Designing a minibinder against PqqD

The target is PqqD, the pyrroloquinoline quinone biosynthesis peptide chaperone from Terrabacteria group bacterium ANGP1.

Target sequence: MSGHDPTQDGRPKLRASVKMRYDPVRKRFVLLLPEKAVLLSETAAEILQLCDGGSTVAELIADLERKYPTAELRADVVEFLSQAVSKRWVEWVLPA

Starting binder sequence: SSSGESEAEREARREAIRKMIAEAMAEIEKMKSIRAKRRAARAFIRLIARIARELEDPEIMELRFNFQEAMYKRYLDPEDEEEEEQ

All the structures and binding effects described here come from computational prediction rather than measurement.

1. The mutant E62→N alters helix 3 of the starting binder, which serves as the reference. Binder E62 forms a salt bridge with target R21. Computed binding goes down sharply, and the substitution is discarded. The model cannot place the mutant reliably on the target. A likely reason is that asparagine, shorter and uncharged, cannot replace the attraction between glutamate and arginine.

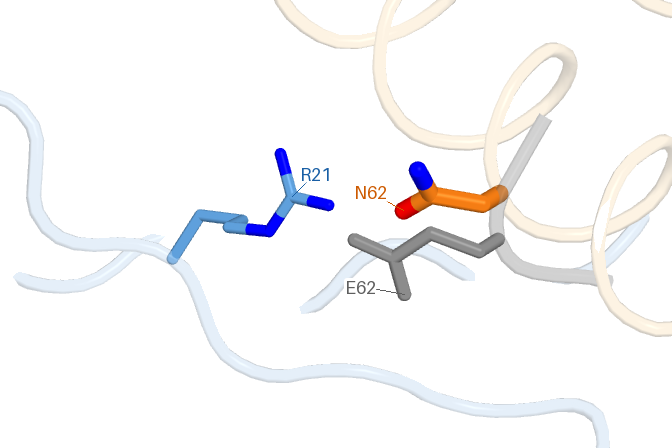
Binder E62→N beside target R21, with the old side chain in gray, the new one in orange and target residues in blue. Only one of the repeated predictions is pictured each time, with dashes for its possible hydrogen bonds; some don't hold up in repeat predictions, and the text doesn't count them.

2. In F65→I/E79→N/E81→G, binder F65 originally lies across target S17, V18, K19 and L32. On helix 4, E79 meets target L39, and E81 grazes target K36 and A37. Predicted affinity is much lower, so the reference stands. No dependable binding mode emerges. Branched isoleucine may fit poorly, and glycine may loosen helix 4, but their effects cannot be separated.

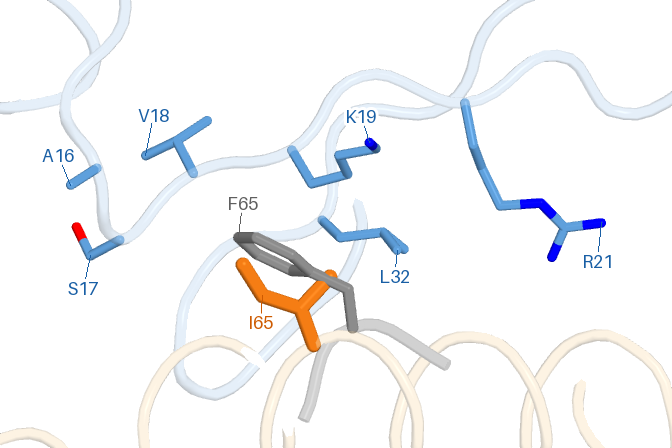
Binder F65→I among target S17, V18, K19 and L32.

3. P78→H replaces a proline at the beginning of binder helix 4 that rests against target A37 and L39. The substitution is predicted to be strongly deleterious and is dropped. The modelled complex is too uncertain to yield contacts, but this small hydrophobic patch plausibly suits a compact, nonpolar ring better than a larger, polar one.

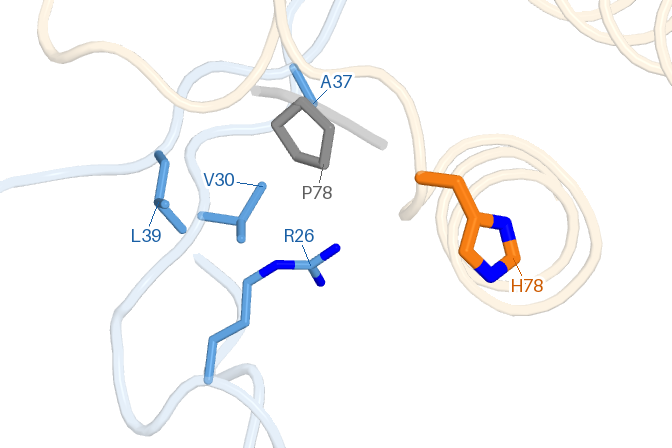
Binder P78→H, overlaid on the reference pose, near target R26, V30, A37 and L39.

4. N66→H/P78→D/E83→V changes binder N66, which hydrogen-bonds to target R21, along with the same proline and E83, which has no consistent partner. By the model, this mutant is far less likely to bind, and it is set aside. Its position on the target is unresolved. A charge beside target A37 and L39 could be costly, though the other substitutions may contribute.

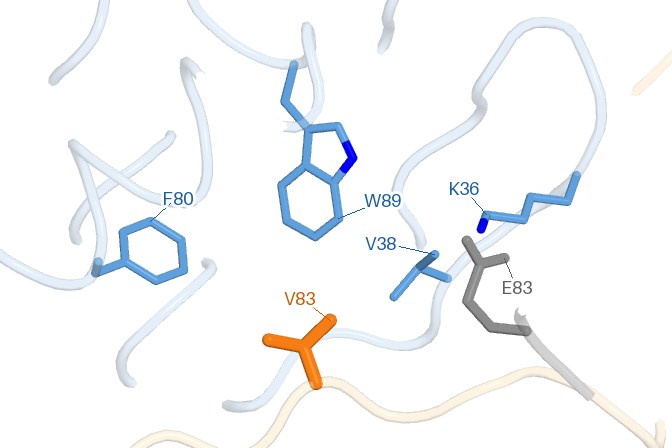
Binder E83→V, overlaid on the reference pose, with target K36, V38, F80 and W89.

5. M61→I exchanges the helix 3 methionine that leans on target S17. Computed binding falls steeply, and methionine stays. There is no trustworthy complex to inspect. Both residues are hydrophobic, so shape may be the issue: isoleucine branches close to the backbone and lacks methionine's flexible reach.

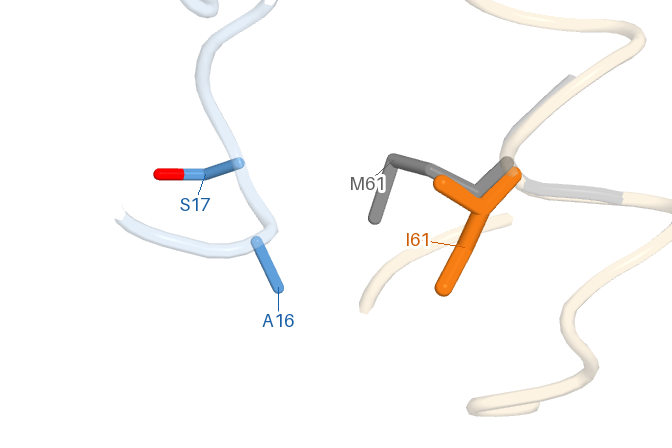
Binder M61→I next to target A16 and S17.

6. E81→D shortens an acidic side chain on helix 4 that only brushes target K36 and A37. The substitution is predicted to be beneficial, and this mutant becomes the reference. D81 now packs against target K36. Removing a methylene group preserves the charge and perhaps holds it near the lysine with less freedom to wander.

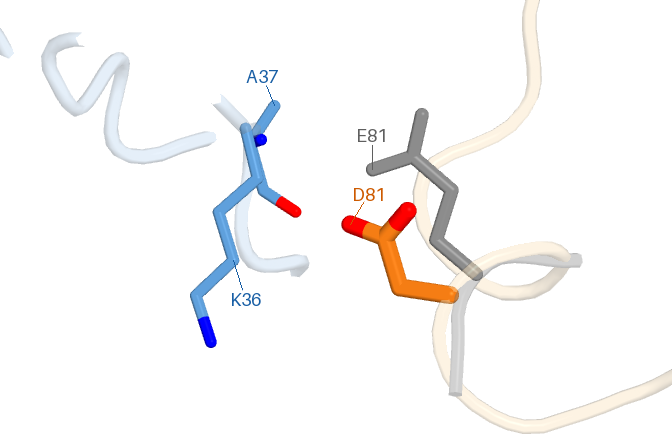
Binder E81→D next to target K36 and A37.

7. Y72→V replaces a helix 3 tyrosine that contacts target A37 and hydrogen-bonds to its backbone. Predicted affinity is higher, and V72 is carried forward. Valine gives up A37 and hydrogen-bonds through its own backbone to target R26. Binder R64 gains a hydrogen bond to the backbone of target L32, while binder E79 gains a salt bridge to target K36 and a main-chain hydrogen bond with target A37. The benefit may come from these surrounding adjustments more than from valine itself.

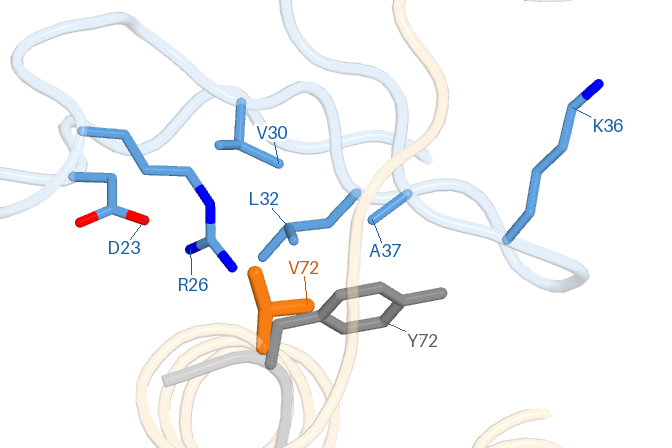
Binder Y72→V with target R26, L32, K36 and A37.

8. E62→N/V72→Y/K73→T affects helix 3, where E62 pairs with target R21, the V72 backbone bonds to target R26, and K73 skims that same arginine. The combination is predicted to diminish binding greatly and is not kept. The binder shifts: Y72 recovers target A37, but N62 hardly reaches target R21, and T73 has no lasting contact. Binder R64, P78 and E79 lose their links to target L32, V38 and K36, respectively. Given mutant 1, losing the charge at 62 is a likely contributor.

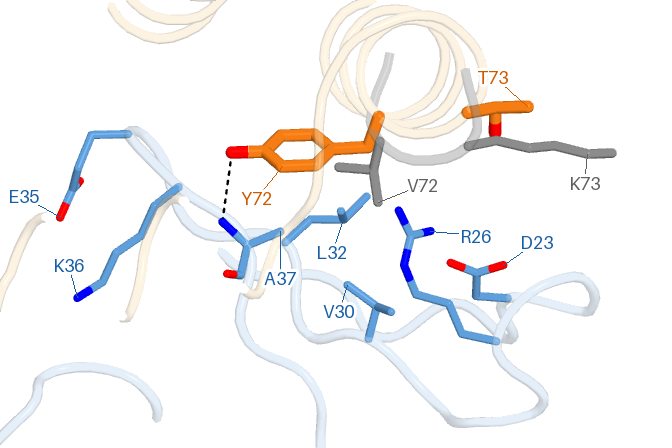
Binder V72→Y/K73→T with target D23, R26, K36 and A37.

9. F65→A/N66→D/E69→L changes the middle of helix 3. F65 covers target S17, V18, K19 and L32, while N66 hydrogen-bonds to target R21 and E69 forms a salt bridge with it. Computed binding goes up, making this the reference. A65 touches target K19, D66 takes over the salt bridge to R21, and L69 lies against target R21 and D23. Binder E62 adds a salt bridge to target K19, although binder D77 loses its bridge to target R26 and binder R64 its bond to target L33. Plausibly, the small alanine lets the acidic residues settle around both basic side chains, but no single substitution can be credited.

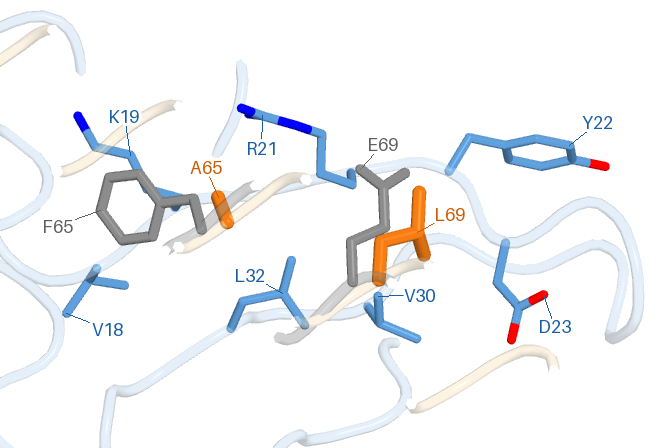
Binder F65→A/E69→L with target K19, R21, D23 and L32.

10. M61→Q/V72→Y/K73→T starts from M61 against target S17 and K19, the V72 backbone bonded to target R26, and K73 against target P24 and V25. The set is predicted to boost binding and is adopted as the reference. Q61 contacts target A16 and S17, Y72 reaches target A37 while keeping the R26 bond, and T73 sits on target V25. Binder I45 now meets target E35, and binder R64 regains the backbone of target L33. The same substitutions at 72 and 73 appear in mutant 8, so the differing outcomes presumably reflect the residues that accompany them.

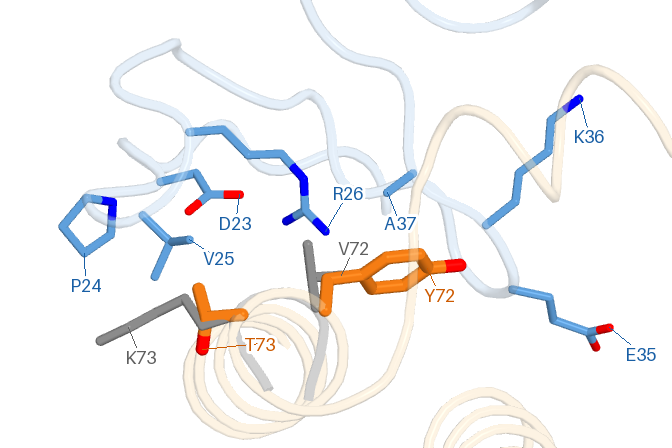
Binder V72→Y/K73→T with target P24, V25, R26 and A37.

11. D77→F/P78→V/D81→Y involves loop residue D77, which is barely in reach of target R26, and P78, which contacts target R26, A37 and L39. Binder D81 engages target K36 and the A37 backbone. The change is predicted to be neutral, and the reference is retained. F77 remains peripheral, and V78 keeps only R26. Y81 hydrogen-bonds to target D23 and spreads over target R26, V30, A37, V38 and L39. It may merely compensate for surface the proline vacates; additional contacts need not raise predicted affinity.

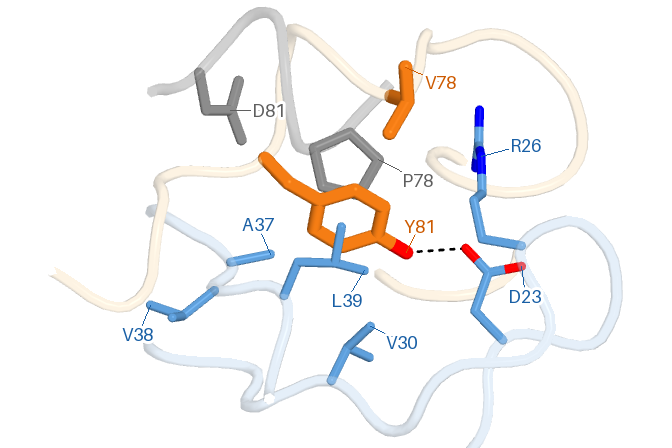
Binder P78→V/D81→Y, with the old binder overlaid on the new pose, near target D23, R26, A37 and L39.

12. In A65→I/P78→K/E85→F, the outgoing A65 touches target K19, P78 rests on target R26, A37 and L39, and E85 forms a salt bridge with target K36. Predicted affinity is far lower, and the mutant is rejected. The model finds no convincing arrangement. Crowding at 65, a positive charge near target R26 and a missing salt bridge are all possible causes.

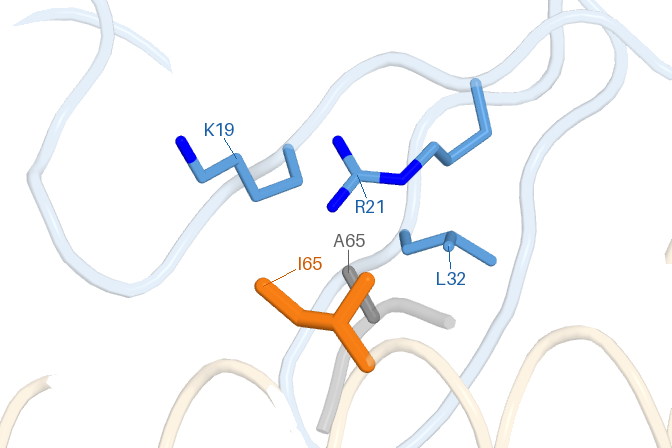
Binder A65→I with target K19, R21 and L32.

13. A65→F/T73→E/D81→E replaces the binder residues contacting target K19, V25 and K36, respectively; D81 also bonds to the backbone of target A37. Computed binding drops substantially, leaving the reference in place. F65 recovers its broad footprint, E73 meets target P24 and V25, and E81 keeps K36 but not the backbone bond. Binder Q61 and E62 lose their packing on target S17 and K19, suggesting that the ring displaces its neighbours. Undoing the substitution from mutant 6 may also matter.

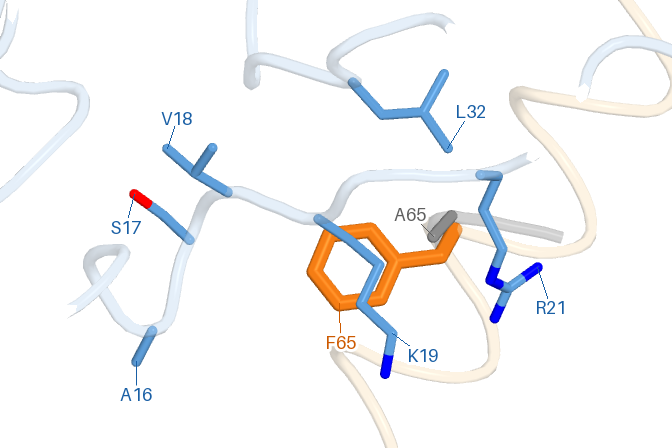
Binder A65→F among target S17, V18, K19 and L32.

14. I45→F/Q68→N/E79→M spans three helices. I45 contacts target E35, Q68 lies on target L32 and hydrogen-bonds to the backbone of target L33 and K36, and E79 grazes target L39. Predicted affinity is essentially unchanged, so the substitutions are not retained. F45 keeps E35, N68 bonds to the backbone of target L33 and P34, and M79 packs against L39. The shorter amide apparently can still serve this stretch of exposed backbone.

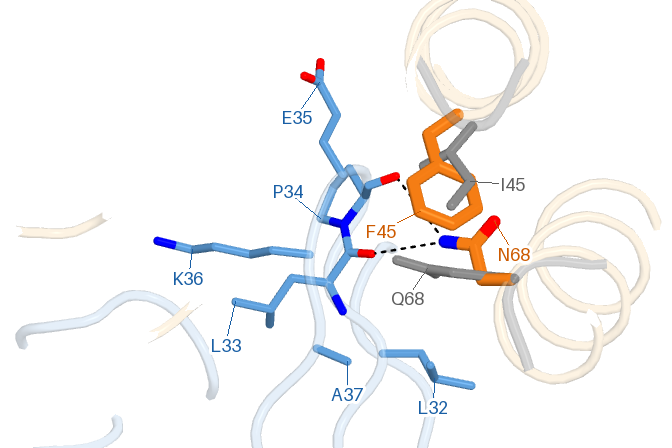
Binder I45→F/Q68→N along target L32, L33, P34, E35 and K36.

15. A65→E/D66→Q/Y72→W changes the alanine beside target K19, the aspartate paired with target R21, and the tyrosine linking target R26 and A37. The model makes this mutant much less likely to bind, and it is discarded. Its placement is uncertain, so explanations are tentative: glutamine forfeits a salt bridge, while glutamate and tryptophan both demand more room.

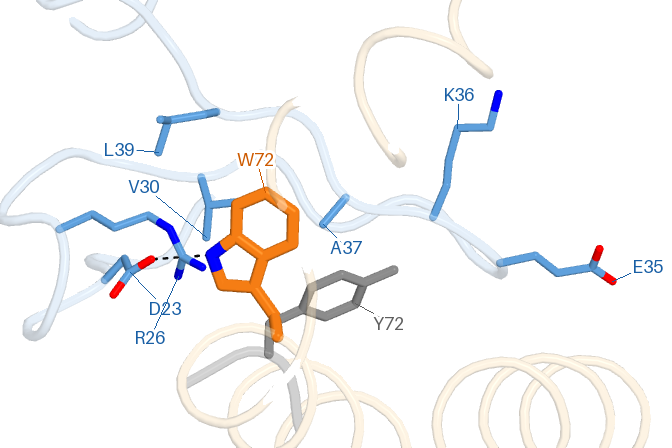
Binder Y72→W with target D23, R26, V30 and A37.

16. Before Q61→E/A70→T/T73→F, binder Q61 contacts target A16 and S17, A70 has no regular partner, and T73 touches target V25. The set is predicted to be highly deleterious, and the reference holds. E61 makes only glancing contact, T70 remains unengaged, and F73 still meets V25. Binder I45 also loses target E35. A charged side chain at 61 may prefer solvent to this target loop, but these modest contact changes do not fully explain so large a drop.

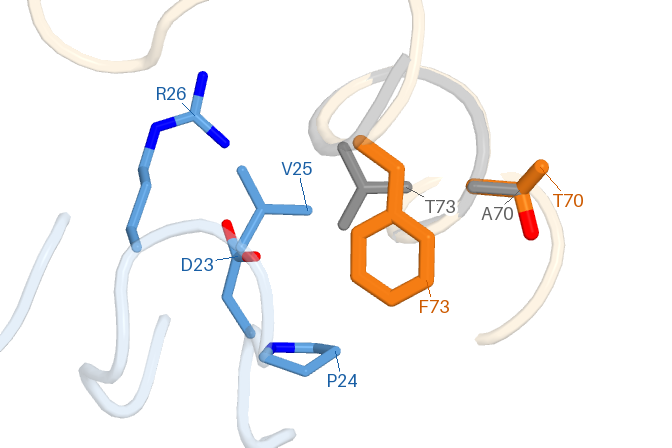
Binder A70→T/T73→F near target D23, P24, V25 and R26.

17. R46→L/A65→L/Y72→W replaces helix 2 residue R46, which lies against target E35, together with A65 at target K19 and Y72 at target R26 and A37. Computed binding goes down markedly, and none of these is kept. W72 adds a hydrogen bond to target D23 and packing on target R26 and V30, and L65 retains K19. However, L46 scarcely reaches E35, and binder I45, A49 and Q61 lose target E35, P34 and S17, respectively. Added bulk on helix 3 may lever helix 2 away, and removing a positive charge near E35 could compound this.

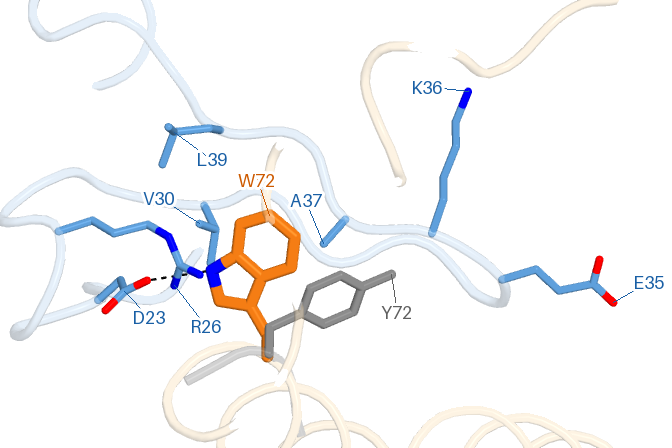
Binder Y72→W among target D23, R26, V30, A37 and L39.

18. A43→R introduces a long, charged side chain at a helix 2 position with no persistent target contact. It is predicted to be neutral, and the reference is unchanged. The arginine finds no partner either, probably because this position lies outside the interface.

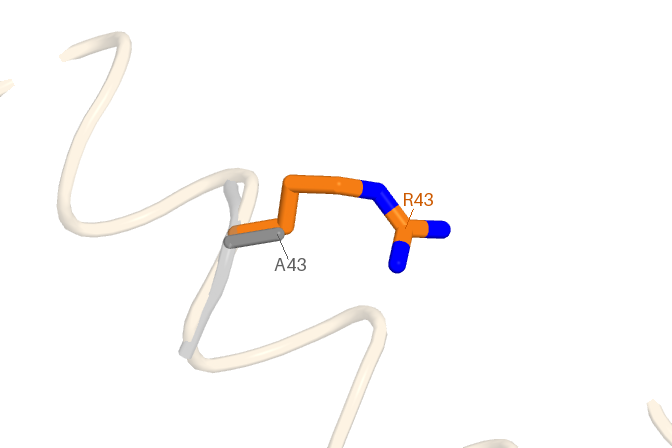
Binder A43→R, with no target residue close enough to be drawn.

The best design overall is mutant 10, whose predicted affinity is far higher than that of the starting binder. It carries M61→Q/F65→A/N66→D/E69→L/K73→T/E81→D, with position 72 back at its original tyrosine.

Final binder sequence: SSSGESEAEREARREAIRKMIAEAMAEIEKMKSIRAKRRAARAFIRLIARIARELEDPEIQELRADFQLAMYTRYLDPEDDEEEEQ

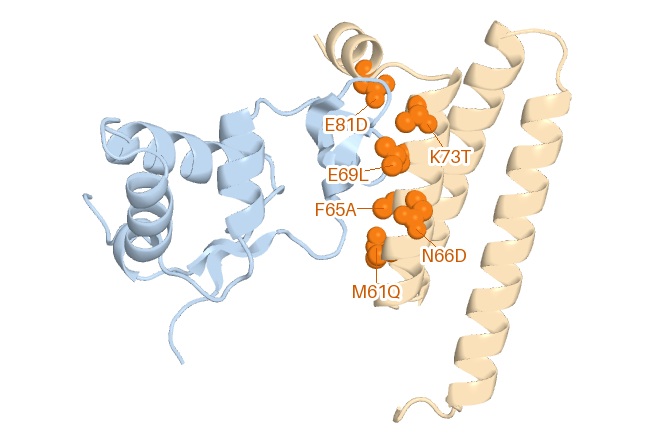
The final complex, with the target in pale blue, the binder in pale orange and side chains that differ from the start as orange spheres.

The predictions favor a binder whose helix 3 carries most of the interface. Acidic residues at 62 and 66 meet target K19 and R21, with the clearest evidence for E62. Around them, the favored combination is a flexible, uncharged residue at 61, alanine at 65 and leucine at 69. Binder R64 and an amide at 68 hydrogen-bond to the target backbone. Position 72 accepts valine or tyrosine depending on its surroundings, and T73 contacts target V25.

On the flanks, the predictions favor keeping binder I45, R46 and A49 against target P34 and E35, a compact nonpolar residue such as proline at 78, and acidic D81 and E85 near target K36. They disfavor asparagine at 62, isoleucine at 61 and histidine at 78, each tested alone. Evidence from combined substitutions also argues against a charge at 61 or 78, tryptophan at 72, and enlarging A65 once D66 and L69 are in place.